# A nanobody against a Soonwooa sorting-domain protein

The target, from a T9SS type A sorting domain-containing protein of Soonwooa sp.: MVASNGVKASKLTVNVYPNLVIDDINIDLRTSKDGVAKIELYSLDGKLLKYENENLSNGINHIKVVFAQAAKGTKNLILVINTPEGNRISKKLVIK

The starting binder, a 112-residue nanobody: EVQLVESGGGLVQAGGSLRLSCVASGITLSIPFMAWYRQPPGNERDWVATILQGFEFYADSVKGRFTVSRDNAKNTLYLQMNSLEPEDTATYYCWDVFDEIWGQGTLVTVSS

The predicted pose of the binder on its target:
């Protein structure tokens, strides 16, 4: 874990791929409890482009987020994951 | 529950500098995903800069002249504005993306 108190430990519990995104974002996420993860995609100016809620189980979860090809004009996305434990994880993604 | 208060605006001559502050009050700010916007007189609000976990993004019109930064210990977001031009005249607002709250704004007037 890293309960709601840790930022650096989120790297040990999350993997987001590929780094250069075409259609899908894959997230491998370890959680310490069952619950809902809120997954959000933002543009650089802070506009929410897409969000999804995912029901996760304690342990390792594999999540795929599909986004519209029409967003290809957007070169950069910000992925935000709100975990069931209350942690917030962000990653910058580049669109191919 | 979180409130944002901008300050540091004022009257400045072209070529001058100002540093704006945005202080969050209330419960501790989350991970800094915050932005500066500005509203020129009679116009719509335009995006200026964004800061997220040490990444900084700027509108083309301000690149190289403006710098966004954050002091987490003071719950304060800054916008350093250099080489100011009359077209930078606007009310400047900070925006907390995750909490979806705006500050009240601080007026910057750049005279020629």
């Amino acid at each position: 874990m890293v309960a709601s108190n840790g930022v650096k430990a989120s790297k040990l519990t999350v993997n987001v791929y590929p780094n250069l995104v075409i259609d899908d974002i894959n997230i491998d996420l370890r959680t310490s409890k069952d619950g809902v993860a809120k997954i959000e995609l933002y543009s650089l100016d802070g506009k929410l482009l897409k969000y999804e809620n995912e029901n996760l189980s304690n342990g390792i979860n594999h999540i795929k987020v599909v986004f519209a090809q029409a967003a290809k004009g957007t070169k950069n996305l910000i992925l935000v994951i709100n975990t069931p434990e209350g942690n917030r994880i962000s990653k910058k993604l580049v669109i191919k | 529950e979180v409130q944002l208060v901008e300050s540091g605006g004022g009257l400045v001559q072209a070529g001058g500098s100002l540093r704006l502050s945005c202080v969050a009050s209330g419960i501790t700010l989350s991970i800094p995903f915050m932005a500066w916007y500005r509203q020129p007189p009679g116009n719509e609000r335009d995006w200026v800069a964004t800061i997220l976990q040490g990444f900084e993004f700027y509108a083309d019109s301000v690149k190289g002249r403006f710098t966004v930064s954050r002091d987490n210990a003071k719950n304060t977001l800054y916008l350093q504005m250099n080489s100011l031009e009359p077209e930078d005249t606007a009310t400047y607002y900070c925006w907390d993306v995750f909490d979806e709250i705006w500050g009240q704004g601080t007026l910057v007037t750049v005279s020629s």

## The site

Numbering runs sequentially along each chain and follows no antibody convention. Every structure and binding outcome here is a prediction, with no experimental measurement behind it.

The target's strands offer a largely hydrophobic surface of Tyr42, Ile78 and Val80, alongside Arg88, Ser90 and Lys92. A loop adds Leu44, Asp45 and Gly46.

In the starting binder, Phe33 of CDR1 and Val97 and Phe98 of CDR3 gather around target Tyr42. Framework Tyr37 and CDR2 Thr50 hydrogen-bond to the target loop's backbone, while binder Trp47 lies against that loop. Binder Gln53 hydrogen-bonds to target Ser90.

Each design changes the current lead, the best binder so far.

## CDR2 and the target surface beside it

Do Thr50Phe and Phe57Val make this a weaker binder? Yes, it is predicted to be far weaker, and the starting design stays. Thr50 normally hydrogen-bonds to the backbone of target Leu44, while Phe57 rests against target Leu44 and Lys92. The variant cannot be placed reliably, so its contacts are unknown. Losing the hydroxyl, the ring at 57 or both may be responsible.

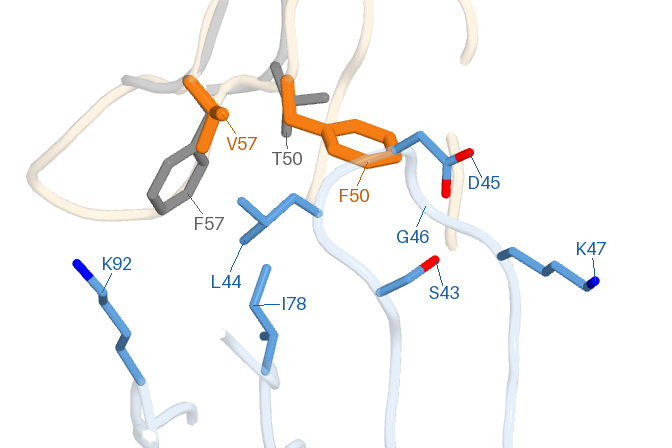
Thr50Phe and Phe57Val overlaid on the earlier pose, with old side chains gray, new ones orange and target residues, including Leu44 and Lys92, blue. Throughout, dashed lines are the polar contacts of just the one model drawn; the description keeps to bonds found in a majority of the models.

After Phe55Trp, does binding to the target go down? No, predicted binding goes up, and this becomes the current lead. Phe55 has no stable contact, whereas tryptophan lies against target Ser90, Lys91 and Lys92. Its larger ring plausibly reaches the lysines' hydrocarbon stems. The gain comes even though binder Ile31 leaves target Arg88 and binder Leu52 leaves target Ser90.

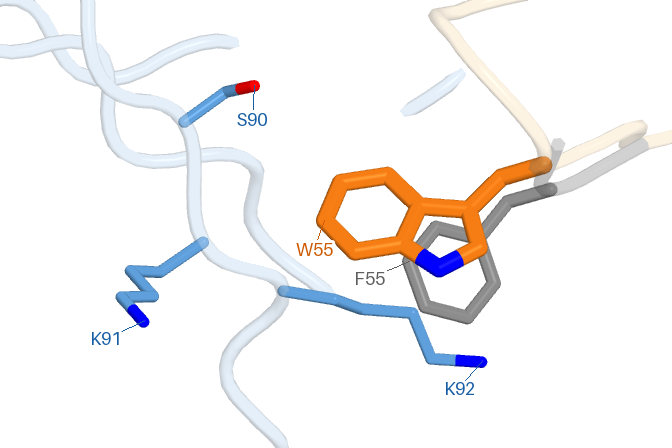
Phe55Trp beside target Ser90, Lys91 and Lys92.

Is Gln53Asn with Gly54Glu an upgrade? Yes, a predicted upgrade, and both changes carry forward. Position 53 only grazes target Ser90 in either design, and position 54 makes no lasting contact. Elsewhere, binder Trp95 settles against target Gly46. A small shift in fit may help, but the changed residues' own contacts do not explain the gain.

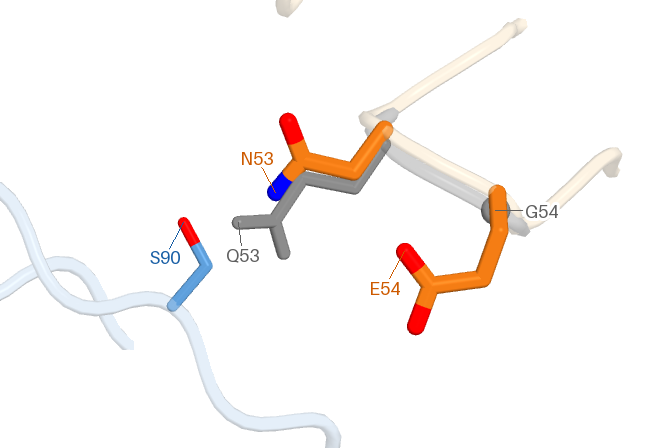
Gln53Asn and Gly54Glu near target Ser90.

## Around target Tyr42 and the loop

Do Thr50Ile and Val97Gly reduce affinity? Yes, modelled affinity drops sharply, and neither is kept. No dependable binding arrangement emerges. Isoleucine lacks threonine's hydroxyl for bonding to the backbone of target Leu44, and glycine removes the side chain that meets target Tyr42 and Gly46. Either loss could matter.

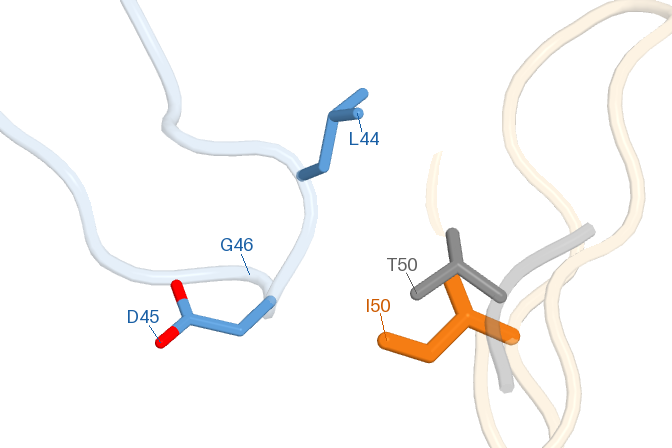
Thr50Ile beside target Leu44, Asp45 and Gly46.

Might Trp55Ala and Val97Asn weaken the binder? Yes, greatly, according to the prediction, so the current lead stands. Alanine removes the ring lying along target Ser90, Lys91 and Lys92, and asparagine puts a polar amide where valine meets target Tyr42 and Gly46. Both could cost hydrophobic packing, though the new arrangement is too uncertain to tell.

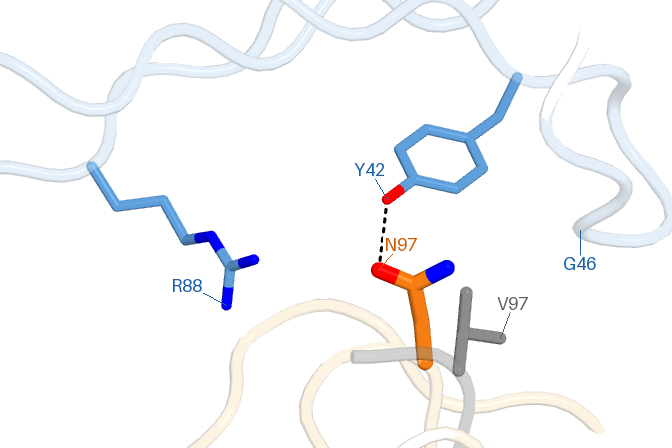
Val97Asn with target Tyr42, Gly46 and Arg88.

After Phe33Gln and Trp95Arg, does binding fall? Yes, computed binding falls steeply, and the pair is dropped. In the current lead, Phe33 covers target Tyr42, Gly46 and Ile78, and Trp95 also meets that glycine. The variant finds no convincing position. Glycine leaves room for rings to approach the backbone, a fit that flexible polar side chains may not reproduce.

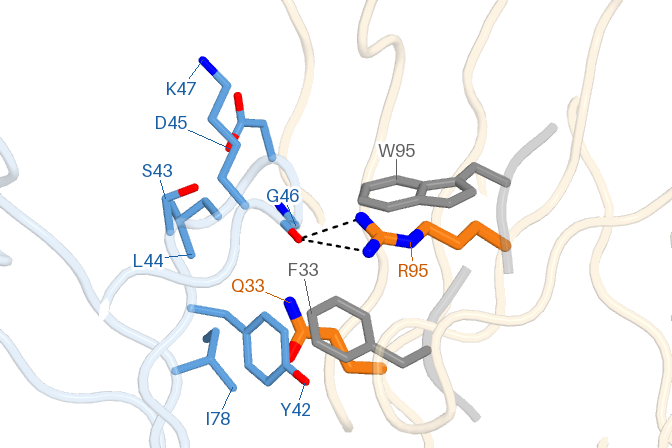
Phe33Gln and Trp95Arg around target Tyr42, Gly46 and Ile78.

## Aromatic contacts on the strands

Is Phe57Ile an upgrade? No, it is a predicted downgrade and is not kept. Isoleucine retains the contact with target Leu44 but loses target Lys92, suggesting that the ring's reach is needed to span both. Binder Asn53 gains a hydrogen bond to target Ser90, which does not make up the difference.

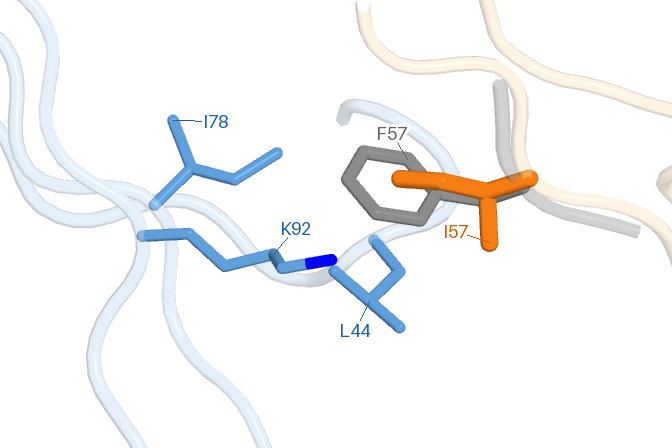
Phe57Ile with target Leu44, Ile78 and Lys92.

Does Phe98Leu reduce affinity? Yes, predicted affinity decreases greatly, so Phe98 stays. Leucine still meets target Tyr42 and Arg88 but no longer reaches target Val80. Binder Asn53 again bonds to target Ser90 without rescuing the design. This lone change suggests that position 98 needs the size or flatness of a ring as well as hydrophobicity.

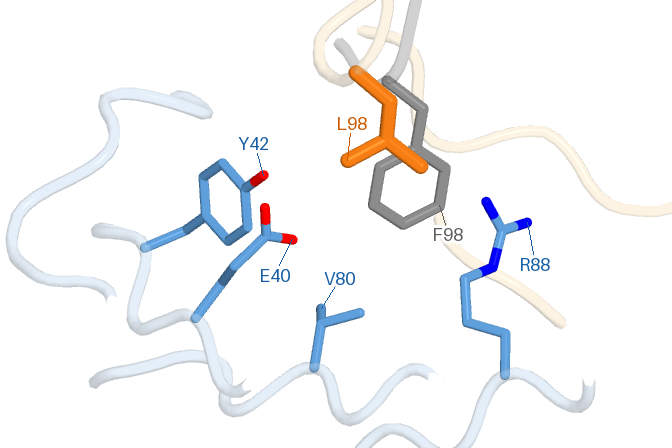
Phe98Leu among target Glu40, Tyr42, Val80 and Arg88.

Would Val97Glu and Phe98Ala make a weaker binder? Yes, a far weaker one is expected, and the current lead remains. Alanine strips away the ring touching target Tyr42, Val80 and Arg88, while glutamate brings a charge to valine's place by target Tyr42 and Gly46. Burying that charge could be costly, but there is no trustworthy structure to inspect.

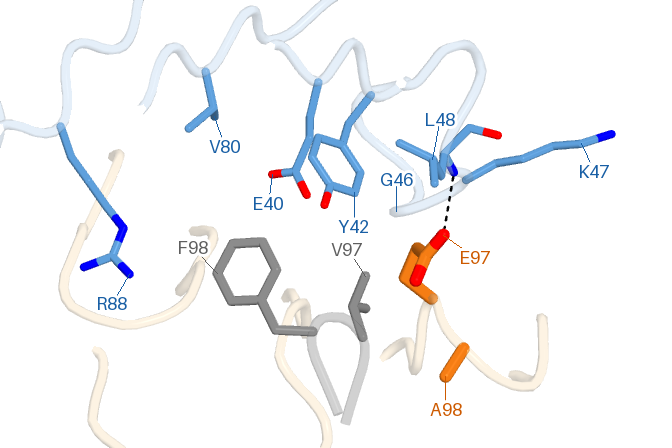
Val97Glu and Phe98Ala near target Tyr42, Gly46, Val80 and Arg88.

With Leu52Val and Phe57Ser, does binding go down? Yes, modelled binding declines, and neither change is kept. Valine preserves leucine's contact with target Ile78, but serine only brushes target Leu44 and loses target Lys92. That echoes Phe57Ile, although the shorter side chain at 52 may contribute too.

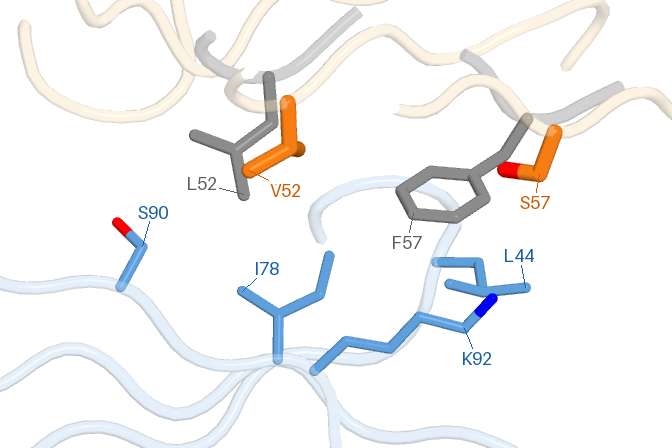
Leu52Val and Phe57Ser with target Leu44, Ile78, Ser90 and Lys92.

Is Phe33Tyr with Phe98Ser an upgrade? No, it is a large predicted downgrade and is set aside. Both original rings touch target Tyr42, and the variant's placement is unresolved. Losing the ring at 98 could be enough, judging from Phe98Leu, so this design says little about the added hydroxyl at 33.

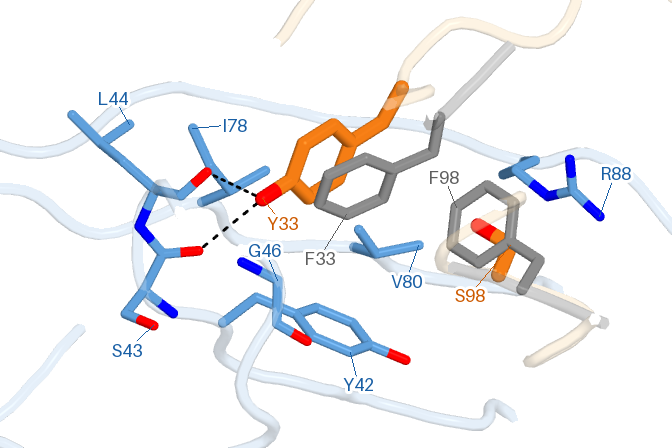
Phe33Tyr and Phe98Ser around target Tyr42, Ile78, Val80 and Arg88.

## Side chains facing the target loop

Do Trp95Phe and Val97Ile reduce affinity? Yes, computed affinity decreases, and the current lead holds. Isoleucine keeps valine's contacts with target Tyr42 and Gly46, but the smaller ring at 95 loses that glycine, as does binder Phe33. Even conservative changes appear able to loosen the fit around this loop.

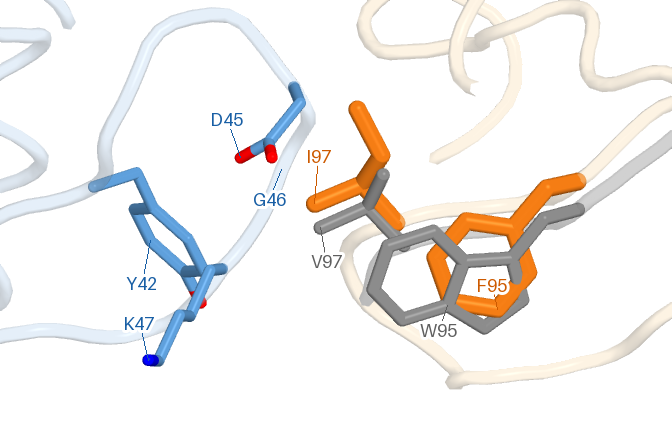
Trp95Phe and Val97Ile beside target Tyr42, Asp45, Gly46 and Lys47.

Could Phe57His and Val97Phe weaken the binder? Yes, it is predicted to be much weaker, and both are discarded. No reliable complex emerges. Histidine offers a more polar ring to target Leu44 and Lys92, and phenylalanine may overfill valine's space beside target Tyr42 and Gly46.

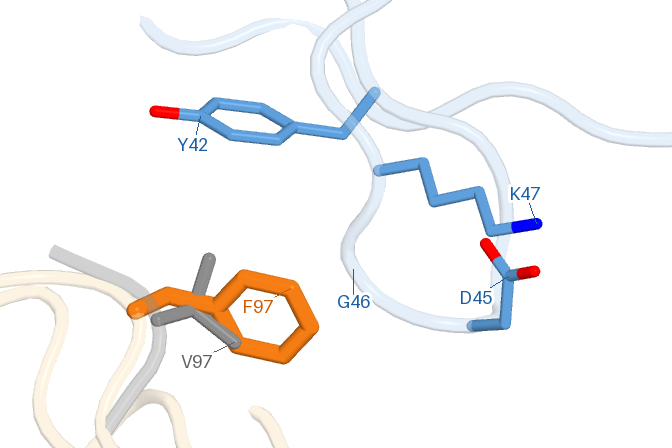
Val97Phe overlaid on the earlier pose, with target Tyr42, Asp45, Gly46 and Lys47.

After Thr50Arg and Leu52Pro, does binding drop? Yes, predicted binding drops a long way, leaving the current lead in place. A long, charged side chain replaces the small one bonded to target Leu44, and proline replaces the leucine touching target Ile78. Crowding or a distorted CDR2 is plausible, though the new contacts cannot be assigned.

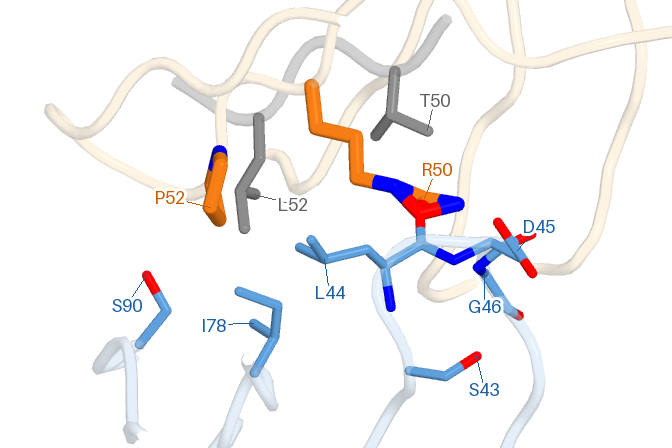
Thr50Arg and Leu52Pro near target Leu44, Asp45, Ile78 and Ser90.

## CDR1 and its neighbouring loops

Is Ala35Gly with Phe98Leu an upgrade? No, the prediction is a large downgrade, and neither carries forward. Glycine gives up alanine's faint touch on target Asp45, and binder Phe33 loses target Gly46. Leucine again misses target Val80. Since Phe98Leu fares very poorly alone, the effect of Ala35Gly remains unclear.

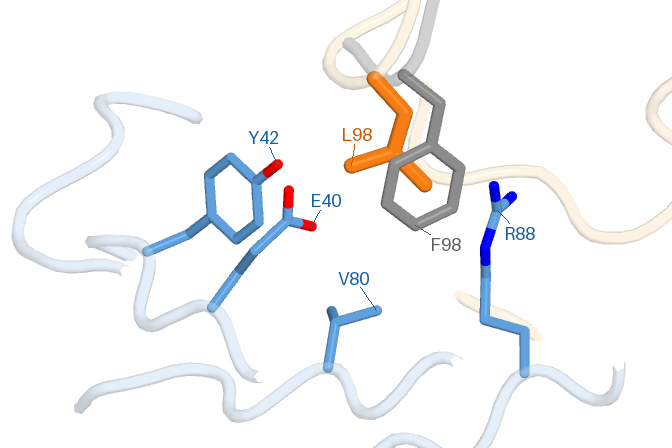
Phe98Leu with target Glu40, Tyr42, Val80 and Arg88.

Do Leu29Gly and Glu100Asn reduce affinity? No, predicted affinity increases, and this becomes the current lead. Neither position holds a steady contact with the target before or after, so contacts do not explain the result. Greater CDR1 flexibility or the removal of a negative charge from CDR3 might help indirectly.

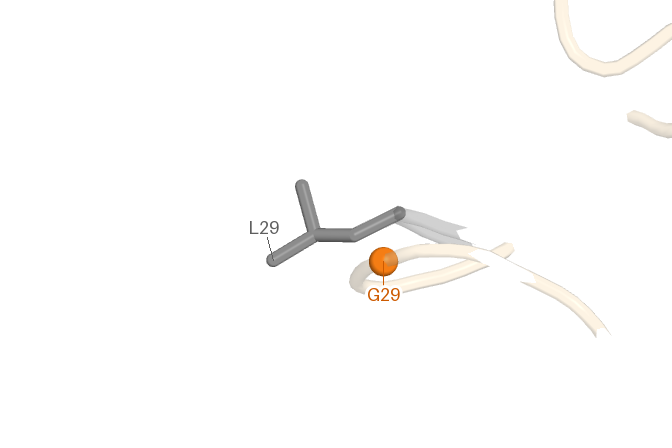
Leu29Gly, with no target residue near enough to draw.

Do Pro32Ser and Thr50Leu make a weaker binder? Yes, it is modelled as weaker, and neither is kept. Position 32 skims target Arg88 either way. Leucine rests against target Leu44 but loses threonine's hydrogen bond to its backbone, and binder Phe33 loses target Gly46. Packing may be a poor substitute for that bond, though removing proline could also loosen CDR1.

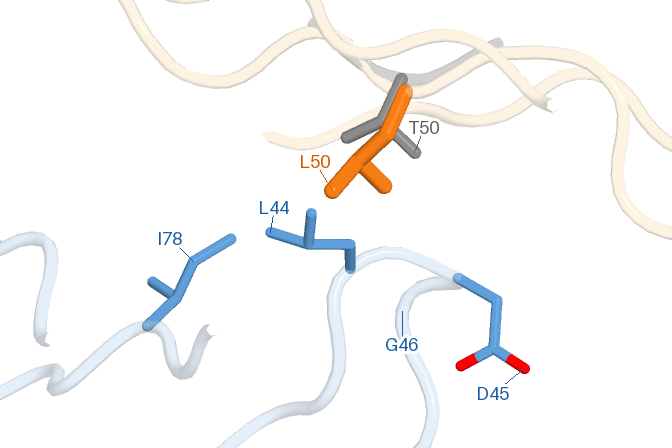
Thr50Leu beside target Leu44, Asp45, Gly46 and Ile78.

## The whole interface

The best design overall: EVQLVESGGGLVQAGGSLRLSCVASGITGSIPFMAWYRQPPGNERDWVATILNEWEFYADSVKGRFTVSRDNAKNTLYLQMNSLEPEDTATYYCWDVFDNIWGQGTLVTVSS

It carries Leu29Gly, Gln53Asn, Gly54Glu, Phe55Trp and Glu100Asn. It is predicted to bind far better than the starting nanobody, with moderate confidence in the modelled interface.

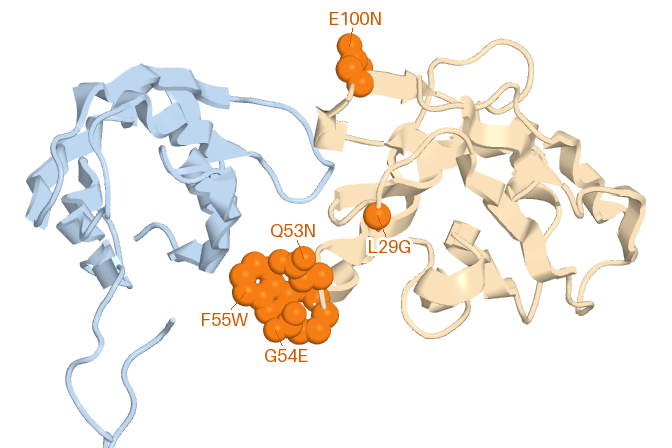
The final complex, with the target pale blue, the binder pale orange and side chains that differ from the start as orange spheres.

The predictions favor aromatic coverage of the target's strands. Binder Phe98 spans target Tyr42, Val80 and Arg88, binder Phe57 bridges target Leu44 and Lys92, and binder Trp55 extends over target Ser90 to Lys92. Single changes support each of these rings. Binder Phe33 and Leu52 cover target Ile78, though they are tested only in paired changes.

At the target loop, the favored designs keep a small hydrogen-bonding Thr50, a compact hydrophobic Val97 and a broad Trp95, again on evidence from pairs. Framework Tyr37 and Trp47 also hold this loop but are never varied. Positions with little or no contact are worth exploring, since two favorable pairs fall there.

The predictions argue against trading the binder's rings for smaller or polar side chains, giving up the hydrogen bond at 50 for bulk, or moving away from valine's size and nonpolar character at 97.